Client: What is the target?

Consultant: It is a bacterial protein containing a Fic-like C-terminal domain, and we may have just one domain of it. Our 86-residue helical minibinder starts out lying along its N-terminal helix and reaching a neighboring patch.

Client: Here is the target: MILEIIRDSLKKVTLVARSTVQDSDQVSDQDKTPTERLLSVLGNDTLSAAELMERLGLSHRPTFRKNYLNPALEQNLIERTIPDKPNSKNQKYRKRK

And the starting binder: SIYKNMEDDFIKLNLMLMNVSNKKQAKKVKRKFKKFFKKYGPLSKKLRRYFKKFRKEQDKFLKKELKNGKVSIYSFISFNESMMPN

A model of the two together, with the target as the first chain:
């Protein structure tokens, strides 16, 4: 019961945060490149390709790779966590410093 | 009610956490959360256990985010979702 209050509070905060992102993205998405959108949704996290696709709202992996992932890697804007194994099922991506 | 006050305080503090952009703001938010945990922790043992976990994960979250400059709103959403009690 008492933890339900905590869960509900976090749900409300998350809704506010997602609404803020949605309003901001609608105004600025016209001016953002796919690479800029990828960096925006990646944030400060280390994410798998599937997690990035979810945040971008994409369901077609070849489109994600061609238009978002590969360009960001080629521009050295993001990096693989397992560079030795590019096709690793455990591969994740993070912003390059 | 005290439960409504706790909900309102927790929402306010989490929105403040979302907007942290430097170490000074992070320290202020952590101090406010410490007061919050002290105020509402006596309500139950389950709540105190959750607050201990939340504080630990919040410290990790803030260290990561400030290493990159400021709290990212996408990273904050992920943090919130990871902290939801069952």
């Amino acid at each position: 019961m008492i933890l339900e209050i905590i869960r509900d509070s976090l749900k409300k905060v998350t809704l506010v945060a997602r609404s803020t992102v949605q309003d901001s993205d609608q105004v600025s998405d016209q001016d953002k490149t796919p690479t800029e959108r990828l960096l925006s949704v990646l944030g400060n996290d280390t994410l798998s390709a599937a997690e990035l696709m979810e945040r971008l709202g994409l369901s077609h992996r070849p489109t994600f790779r061609k238009n978002y992932l590969n360009p960001a890697l080629e521009q050295n804007l993001i990096e693989r966590t397992i560079p030795d194994k590019p096709n690793s099922k455990n591969q994740k991506y993070r912003k390059r410093k | 009610s005290i439960y409504k006050n706790m909900e309102d305080d927790f929402i306010k503090l989490n929105l403040m956490l979302m907007n942290v952009s430097n170490k000074k703001q992070a320290k202020k938010v952590k101090r406010k959360f410490k007061k919050f945990f002290k105020k509402y922790g006596p309500l139950s043992k389950k709540l105190r256990r959750y607050f201990k976990k939340f504080r630990k994960e919040q410290d990790k979250f803030l260290k990561k985010e400030l290493k990159n400059g400021k709290v990212s709103i996408y990273s904050f959403i992920s943090f919130n979702e990871s902290m939801m009690p069952n």

Consultant: Every structure and outcome here is a model's prediction, not a laboratory measurement. Each round mutates the reference, the best design so far, and is judged against it. Mutated residues are always the binder's, and their contacts are the target's.

Client: Round one changes asparagine 68 to tyrosine and tyrosine 74 to serine. Asn68 touches Asn44, while Tyr74 meets Val21, Asp25, Ser40, Val41 and Arg55.

Consultant: Predicted affinity falls. The binder's Tyr68 finds Pro34, but Ser74 only grazes Asp31. Losing the ring's broad contact probably costs more than is gained.

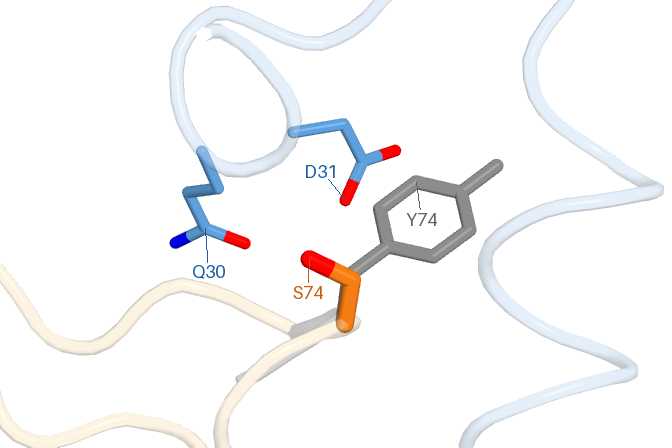
Tyrosine 74 to serine near Gln30 and Asp31, with the old side chain gray, the new one orange and target residues blue. Only one of the repeated predictions is pictured each time, with dashes for its possible hydrogen bonds; only those that persist from model to model count as bonds in the text.

Client: What about serine 44 to tyrosine, tyrosine 50 to tryptophan and methionine 83 to glutamine? They contact Ile2, the Leu3 and Ile6 pair, and faintly Leu10, respectively.

Consultant: That is expected to hurt badly. No reliable complex emerges, so crowding by the larger rings is only a guess.

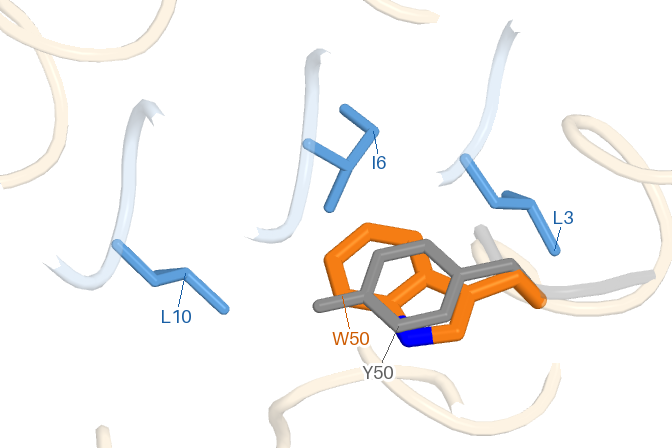
Tyrosine 50 to tryptophan, overlaid on the earlier pose by Leu3 and Ile6.

Client: Next come leucine 47 to alanine, lysine 64 to leucine and serine 75 to threonine. Leu47 touches Ile2 and Ile6, Lys64 pairs with Asp45, and Ser75 hydrogen-bonds to Asn44 and Asp45.

Consultant: Predicted affinity rises sharply, making this the reference. The pose shifts: Ala47 retains Ile2, Leu64 meets Arg37, Val41 and Leu56, and Thr75 rests on Pro34. Nonpolar packing may suit this patch better, though no mutation can be credited alone.

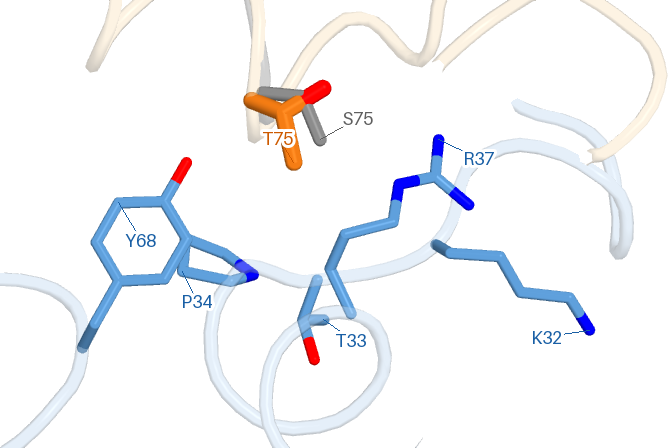
Serine 75 to threonine near Pro34, Arg37 and Tyr68.

Client: And asparagine 14 to serine with glutamate 81 to aspartate? Asn14 touches Val13; Glu81 salt-bridges Arg18 and hydrogen-bonds to Asn67.

Consultant: This is expected to be a much weaker binder. Ser14 keeps its contact, but Asp81 scarcely reaches Arg18. The charge is unchanged, so length probably matters.

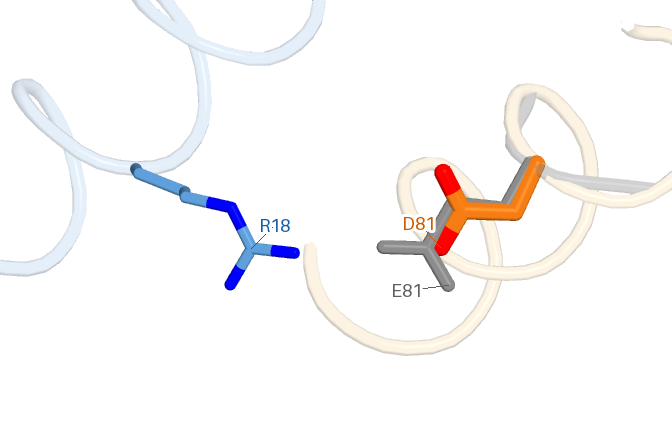
Glutamate 81 to aspartate beside Arg18.

Client: Suppose we change leucine 43 to methionine, against Ile2, and threonine 75 to phenylalanine, against Pro34.

Consultant: Predicted affinity falls steeply, and the binder cannot be placed with confidence. A phenyl ring may not fit where threonine sits.

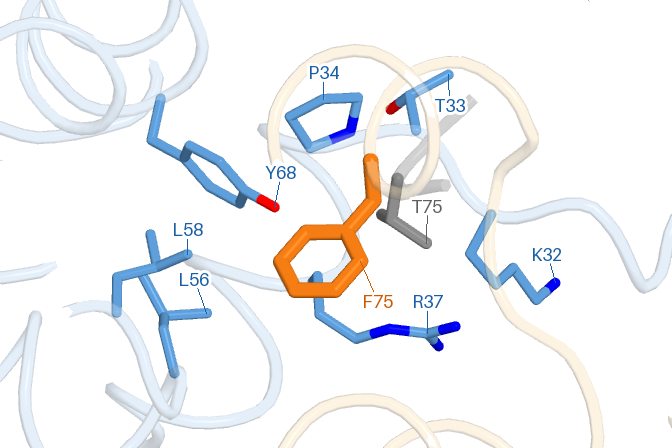
Threonine 75 to phenylalanine, overlaid on the earlier pose by Pro34, Arg37 and Tyr68.

Client: Take isoleucine 73 to phenylalanine, glutamate 81 to asparagine and asparagine 86 to histidine. Ile73 contacts Ala17, Thr20, Val21 and Asp31, Glu81 pairs with Arg18, and Asn86 makes a backbone hydrogen bond to Arg7.

Consultant: Together they are expected to hurt greatly. The pose moves, Phe73 loses Thr20 and Asp31, and His86 only brushes Arg7. Neutral Asn81 cannot form the salt bridge, a likely contributor.

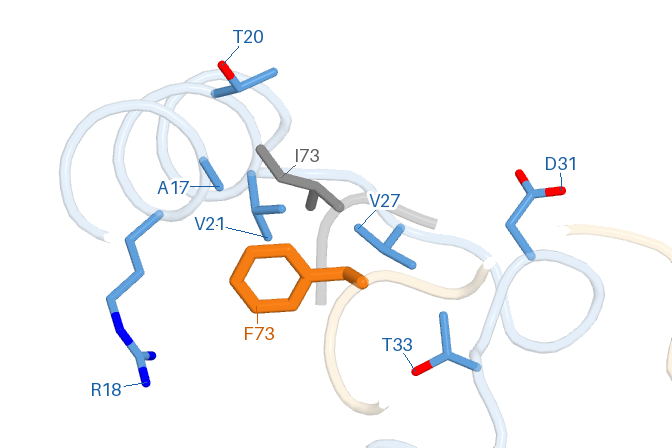
Isoleucine 73 to phenylalanine among Ala17, Arg18, Thr20 and Val21.

Client: How about leucine 64 to phenylalanine and phenylalanine 76 to leucine? Leu64 lies on Arg37, Val41 and Leu56, and Phe76 on Val13 and Ala17.

Consultant: The result is expected to be a weaker binder. Phe64 sits against Arg55 and Leu56, while Leu76 has no lasting contact, perhaps being too small to reach the target helix.

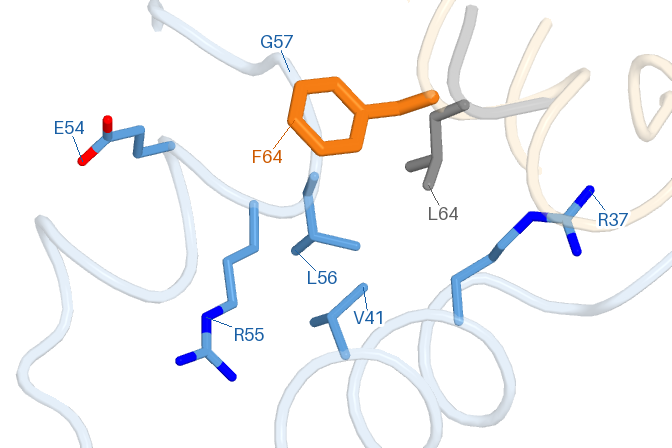
Leucine 64 to phenylalanine near Arg37, Val41, Arg55 and Leu56.

Client: Now isoleucine 11 to leucine, leucine 15 to valine and proline 85 to glutamate. Ile11 covers Ser9, Lys12 and Val13, Leu15 touches Val16, and Pro85 nestles against Leu3, Ile6 and Arg7.

Consultant: There is a large fall in predicted affinity. Leu11 loses Ser9, Val15 switches to Val13, and Glu85 moves to His60. A charge plausibly fits proline's largely nonpolar site poorly.

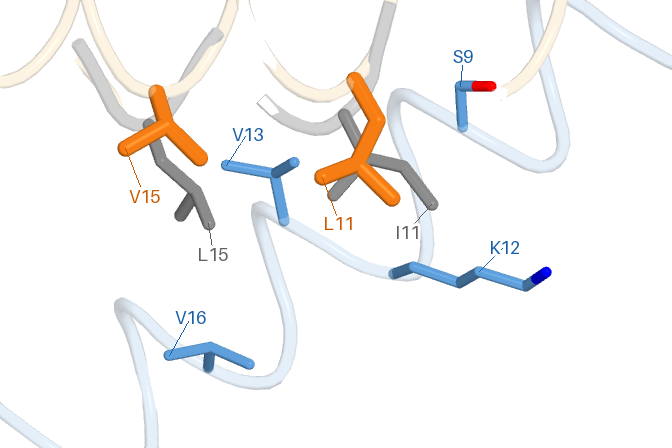
Isoleucine 11 to leucine and leucine 15 to valine along Ser9, Lys12, Val13 and Val16.

Client: What of leucine 64 to methionine, on the Val41 patch, with isoleucine 73 to arginine, on Ala17, Thr20, Val21 and Asp31?

Consultant: Expect it to hurt considerably. Met64 trades Arg37 and Val41 for Arg55. Arg73 hydrogen-bonds to Thr20 but gives up Ala17 and Asp31, suggesting that isoleucine's compact shape fits better.

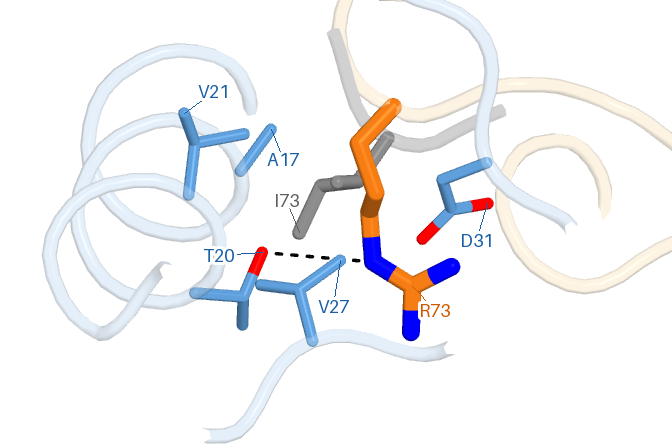
Isoleucine 73 to arginine near Ala17, Thr20 and Val21.

Client: Then phenylalanine 51 to methionine, glutamate 57 to arginine and proline 85 to lysine? Phe51 touches Ile6, Glu57 hydrogen-bonds to Ser59, and Pro85 meets Leu3, Ile6 and Arg7.

Consultant: Predicted affinity falls a long way, with no trustworthy pose. Lysine beside the target's Arg7 could be repelled, but the cause is unresolved.

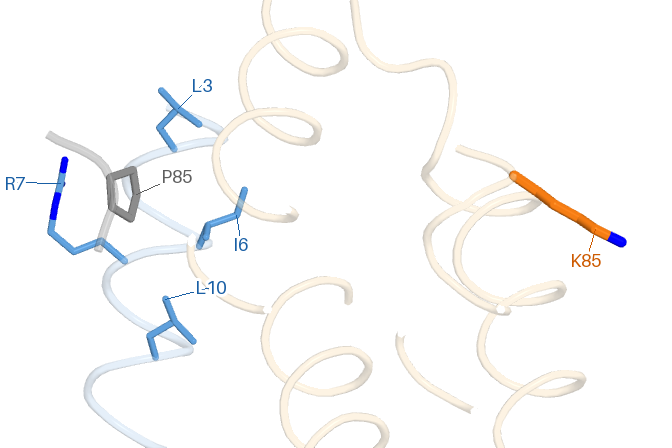
Proline 85 to lysine, overlaid on the earlier pose by Leu3, Ile6 and Arg7.

Client: Consider methionine 18 to glutamate, lysine 53 to isoleucine and asparagine 80 to glutamine. Met18 rests on Ala17, Lys53 grazes Ser59, and Asn80 hydrogen-bonds to Thr14.

Consultant: A far weaker binder is expected, and its placement is uncertain. Glutamate may be unwelcome against nonpolar Ala17.

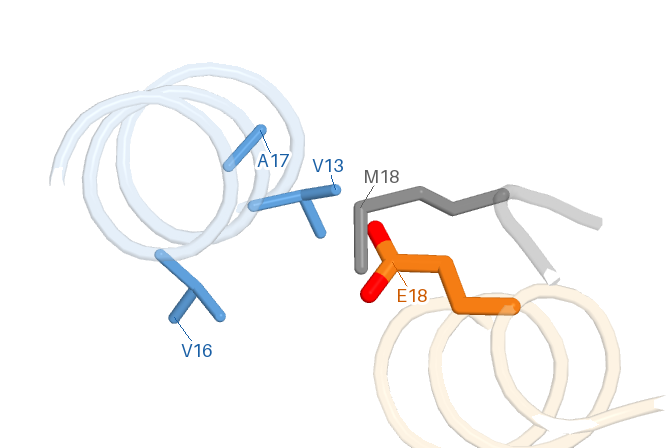
Methionine 18 to glutamate, overlaid on the earlier pose by Val13, Val16 and Ala17.

Client: And lysine 46 to arginine, asparagine 68 to aspartate and serine 82 to glycine? Lys46 touches Leu3, Asn68 touches Arg37, and Ser82 meets His60 and Thr63.

Consultant: These are expected to hurt substantially. Arg46 keeps Leu3, Asp68 disengages, and Gly82 offers only backbone hydrogen bonds. The binder's Leu64 and Thr75 also lose packing, so the loosening seems to spread.

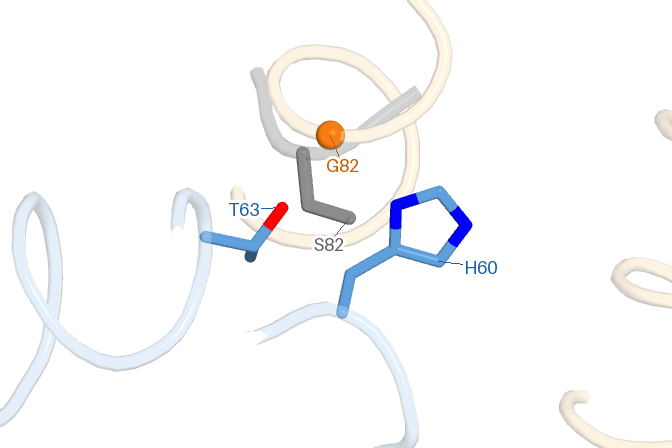
Serine 82 to glycine beside His60 and Thr63.

Client: What happens with methionine 18 to lysine, isoleucine 73 to threonine and proline 85 to lysine? Met18 and Ile73 share Ala17, and Pro85 touches Leu3, Ile6 and Arg7.

Consultant: Predicted affinity falls heavily, and no dependable arrangement appears. Each mutation makes a nonpolar contact more polar, which is probably the trouble.

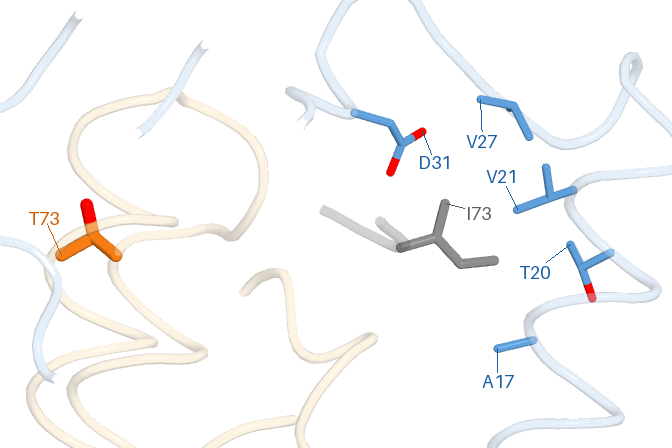
Isoleucine 73 to threonine, overlaid on the earlier pose by Ala17, Thr20 and Val21.

Client: Next, glutamate 57 to tyrosine and leucine 64 to alanine. Glu57 hydrogen-bonds to Ser59, and Leu64 contacts Arg37, Val41 and Leu56.

Consultant: This is expected to be a much stronger binder, and becomes the reference. Tyr57 lies across the target's Gly57, Leu58 and Ser59, while Ala64 only skims its patch. The ring may supply useful packing and alanine may make room, but their effects cannot be separated.

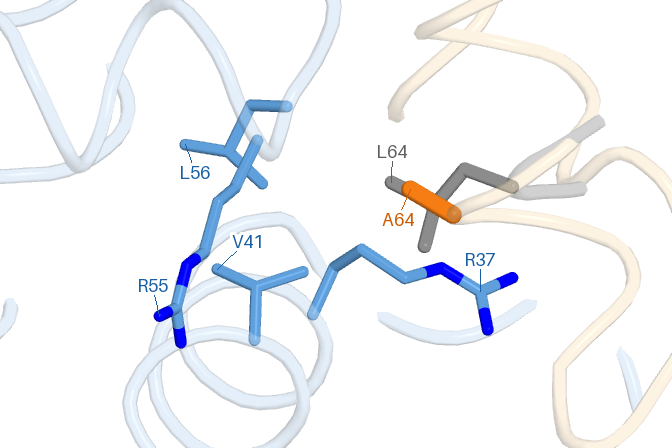
Leucine 64 to alanine near Arg37, Val41, Arg55 and Leu56.

Client: How do tyrosine 3 to glutamate, leucine 43 to phenylalanine and phenylalanine 79 to tyrosine fare? Tyr3 covers Met1, Ile2 and Ile5, Leu43 touches Ile2, and Phe79 brushes Gly57 and Leu58.

Consultant: They are expected to hurt severely, leaving the pose undetermined. Glutamate likely makes a poor cover for the target's hydrophobic N-terminus.

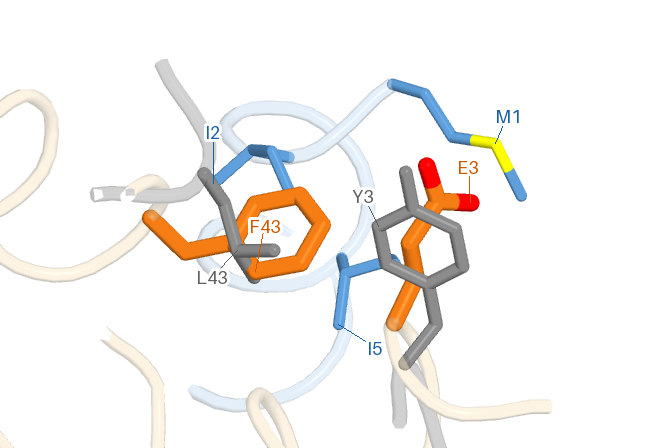
Tyrosine 3 to glutamate and leucine 43 to phenylalanine, overlaid on the earlier pose by Met1, Ile2 and Ile5.

Client: And phenylalanine 61 to valine with serine 72 to lysine? Phe61 grazes Leu56 and Gly57; Ser72 touches Asp31 and hydrogen-bonds to the Lys32 backbone.

Consultant: Predicted affinity falls markedly, without a credible complex. Lysine may be too long for that close contact, or valine may undermine the binder's fold.

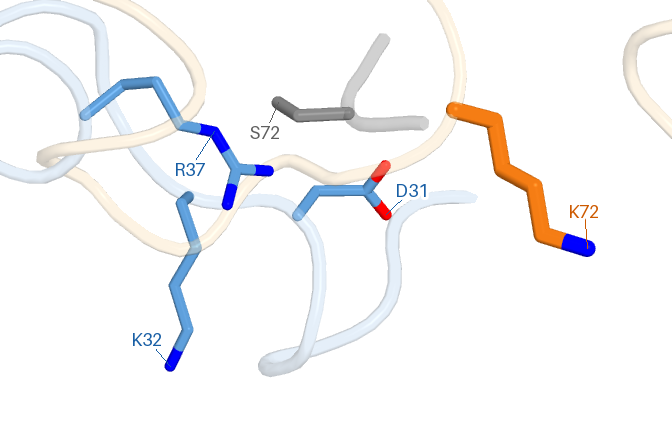
Serine 72 to lysine, overlaid on the earlier pose by Asp31, Lys32 and Arg37.

Client: Take alanine 64 to proline and glutamate 65 to tyrosine. Ala64 skims the Val41 patch, and Glu65 salt-bridges Arg37.

Consultant: We expect a far weaker binder. The pose shifts, Pro64 makes no stable contact, and Tyr65 moves to Thr33 and Thr35. The binder's Tyr57 also leaves its loop site. Proline probably distorts the helix, and tyrosine cannot replace the charge.

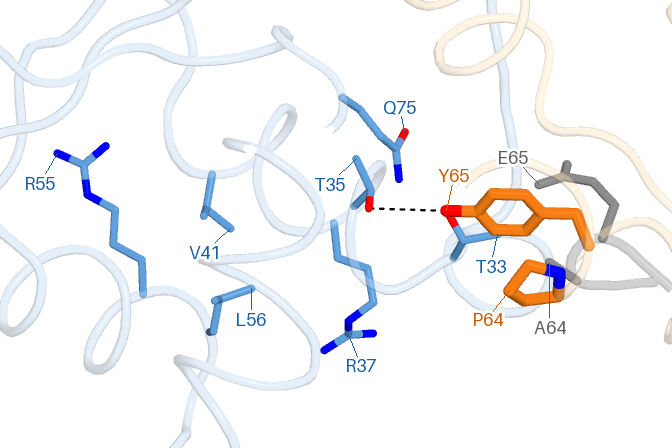
Alanine 64 to proline and glutamate 65 to tyrosine near Thr33, Thr35, Arg37 and Val41.

Client: What about serine 44 to lysine, tyrosine 50 to phenylalanine and threonine 75 to serine? Ser44 grazes Ile2, Tyr50 touches Leu3 and Ile6, and Thr75 meets Pro34, Arg37 and Tyr68.

Consultant: Predicted affinity falls sharply. Lys44 reaches Ile2, but Phe50 loses Leu3 and Ser75 makes only faint contact, hinting that threonine's methyl group matters.

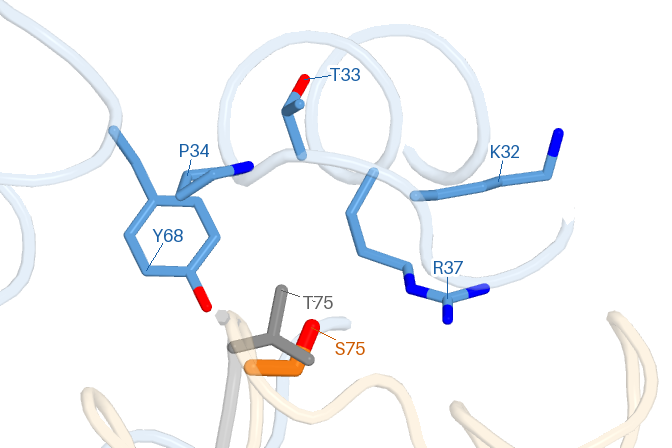
Threonine 75 to serine near Pro34, Arg37 and Tyr68.

Client: Which design comes out best?

Consultant: The one from round fourteen, with a confidently modelled interface and much higher predicted affinity than the start. It carries leucine 47 to alanine, glutamate 57 to tyrosine, lysine 64 to alanine and serine 75 to threonine.

Its sequence is: SIYKNMEDDFIKLNLMLMNVSNKKQAKKVKRKFKKFFKKYGPLSKKARRYFKKFRKYQDKFLKAELKNGKVSIYTFISFNESMMPN

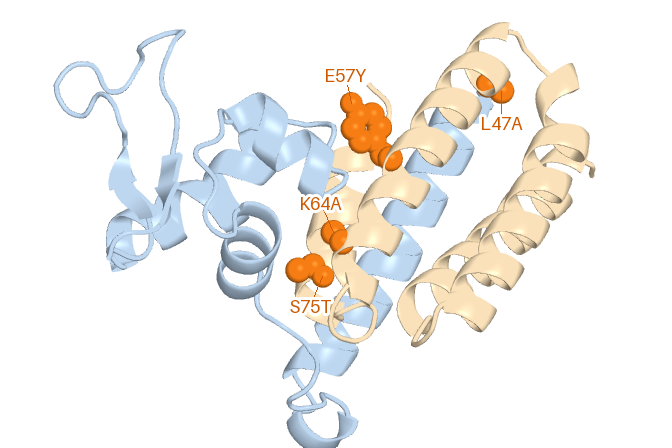
The whole final complex, with the target pale blue, the binder pale orange and side chains differing from the start as orange spheres.

Client: So what does this target want?

Consultant: Mutations came in groups, so single-position lessons are inferences. The predictions favor nonpolar or aromatic cover along the target's first helix, from the binder's Tyr3, Phe10, Met18, Tyr50, Ile73, Phe76 and Pro85. They also favor aromatic rings at binder positions 57 and 74, a compact threonine at 75, small residues at 64 and 72, and glutamates at 65 and 81, long enough to reach the target's Arg37 and Arg18. They disfavor charges at binder positions 3, 18, 73 and 85, bulky rings at 64, 73 and 75, and proline within the helix at 64.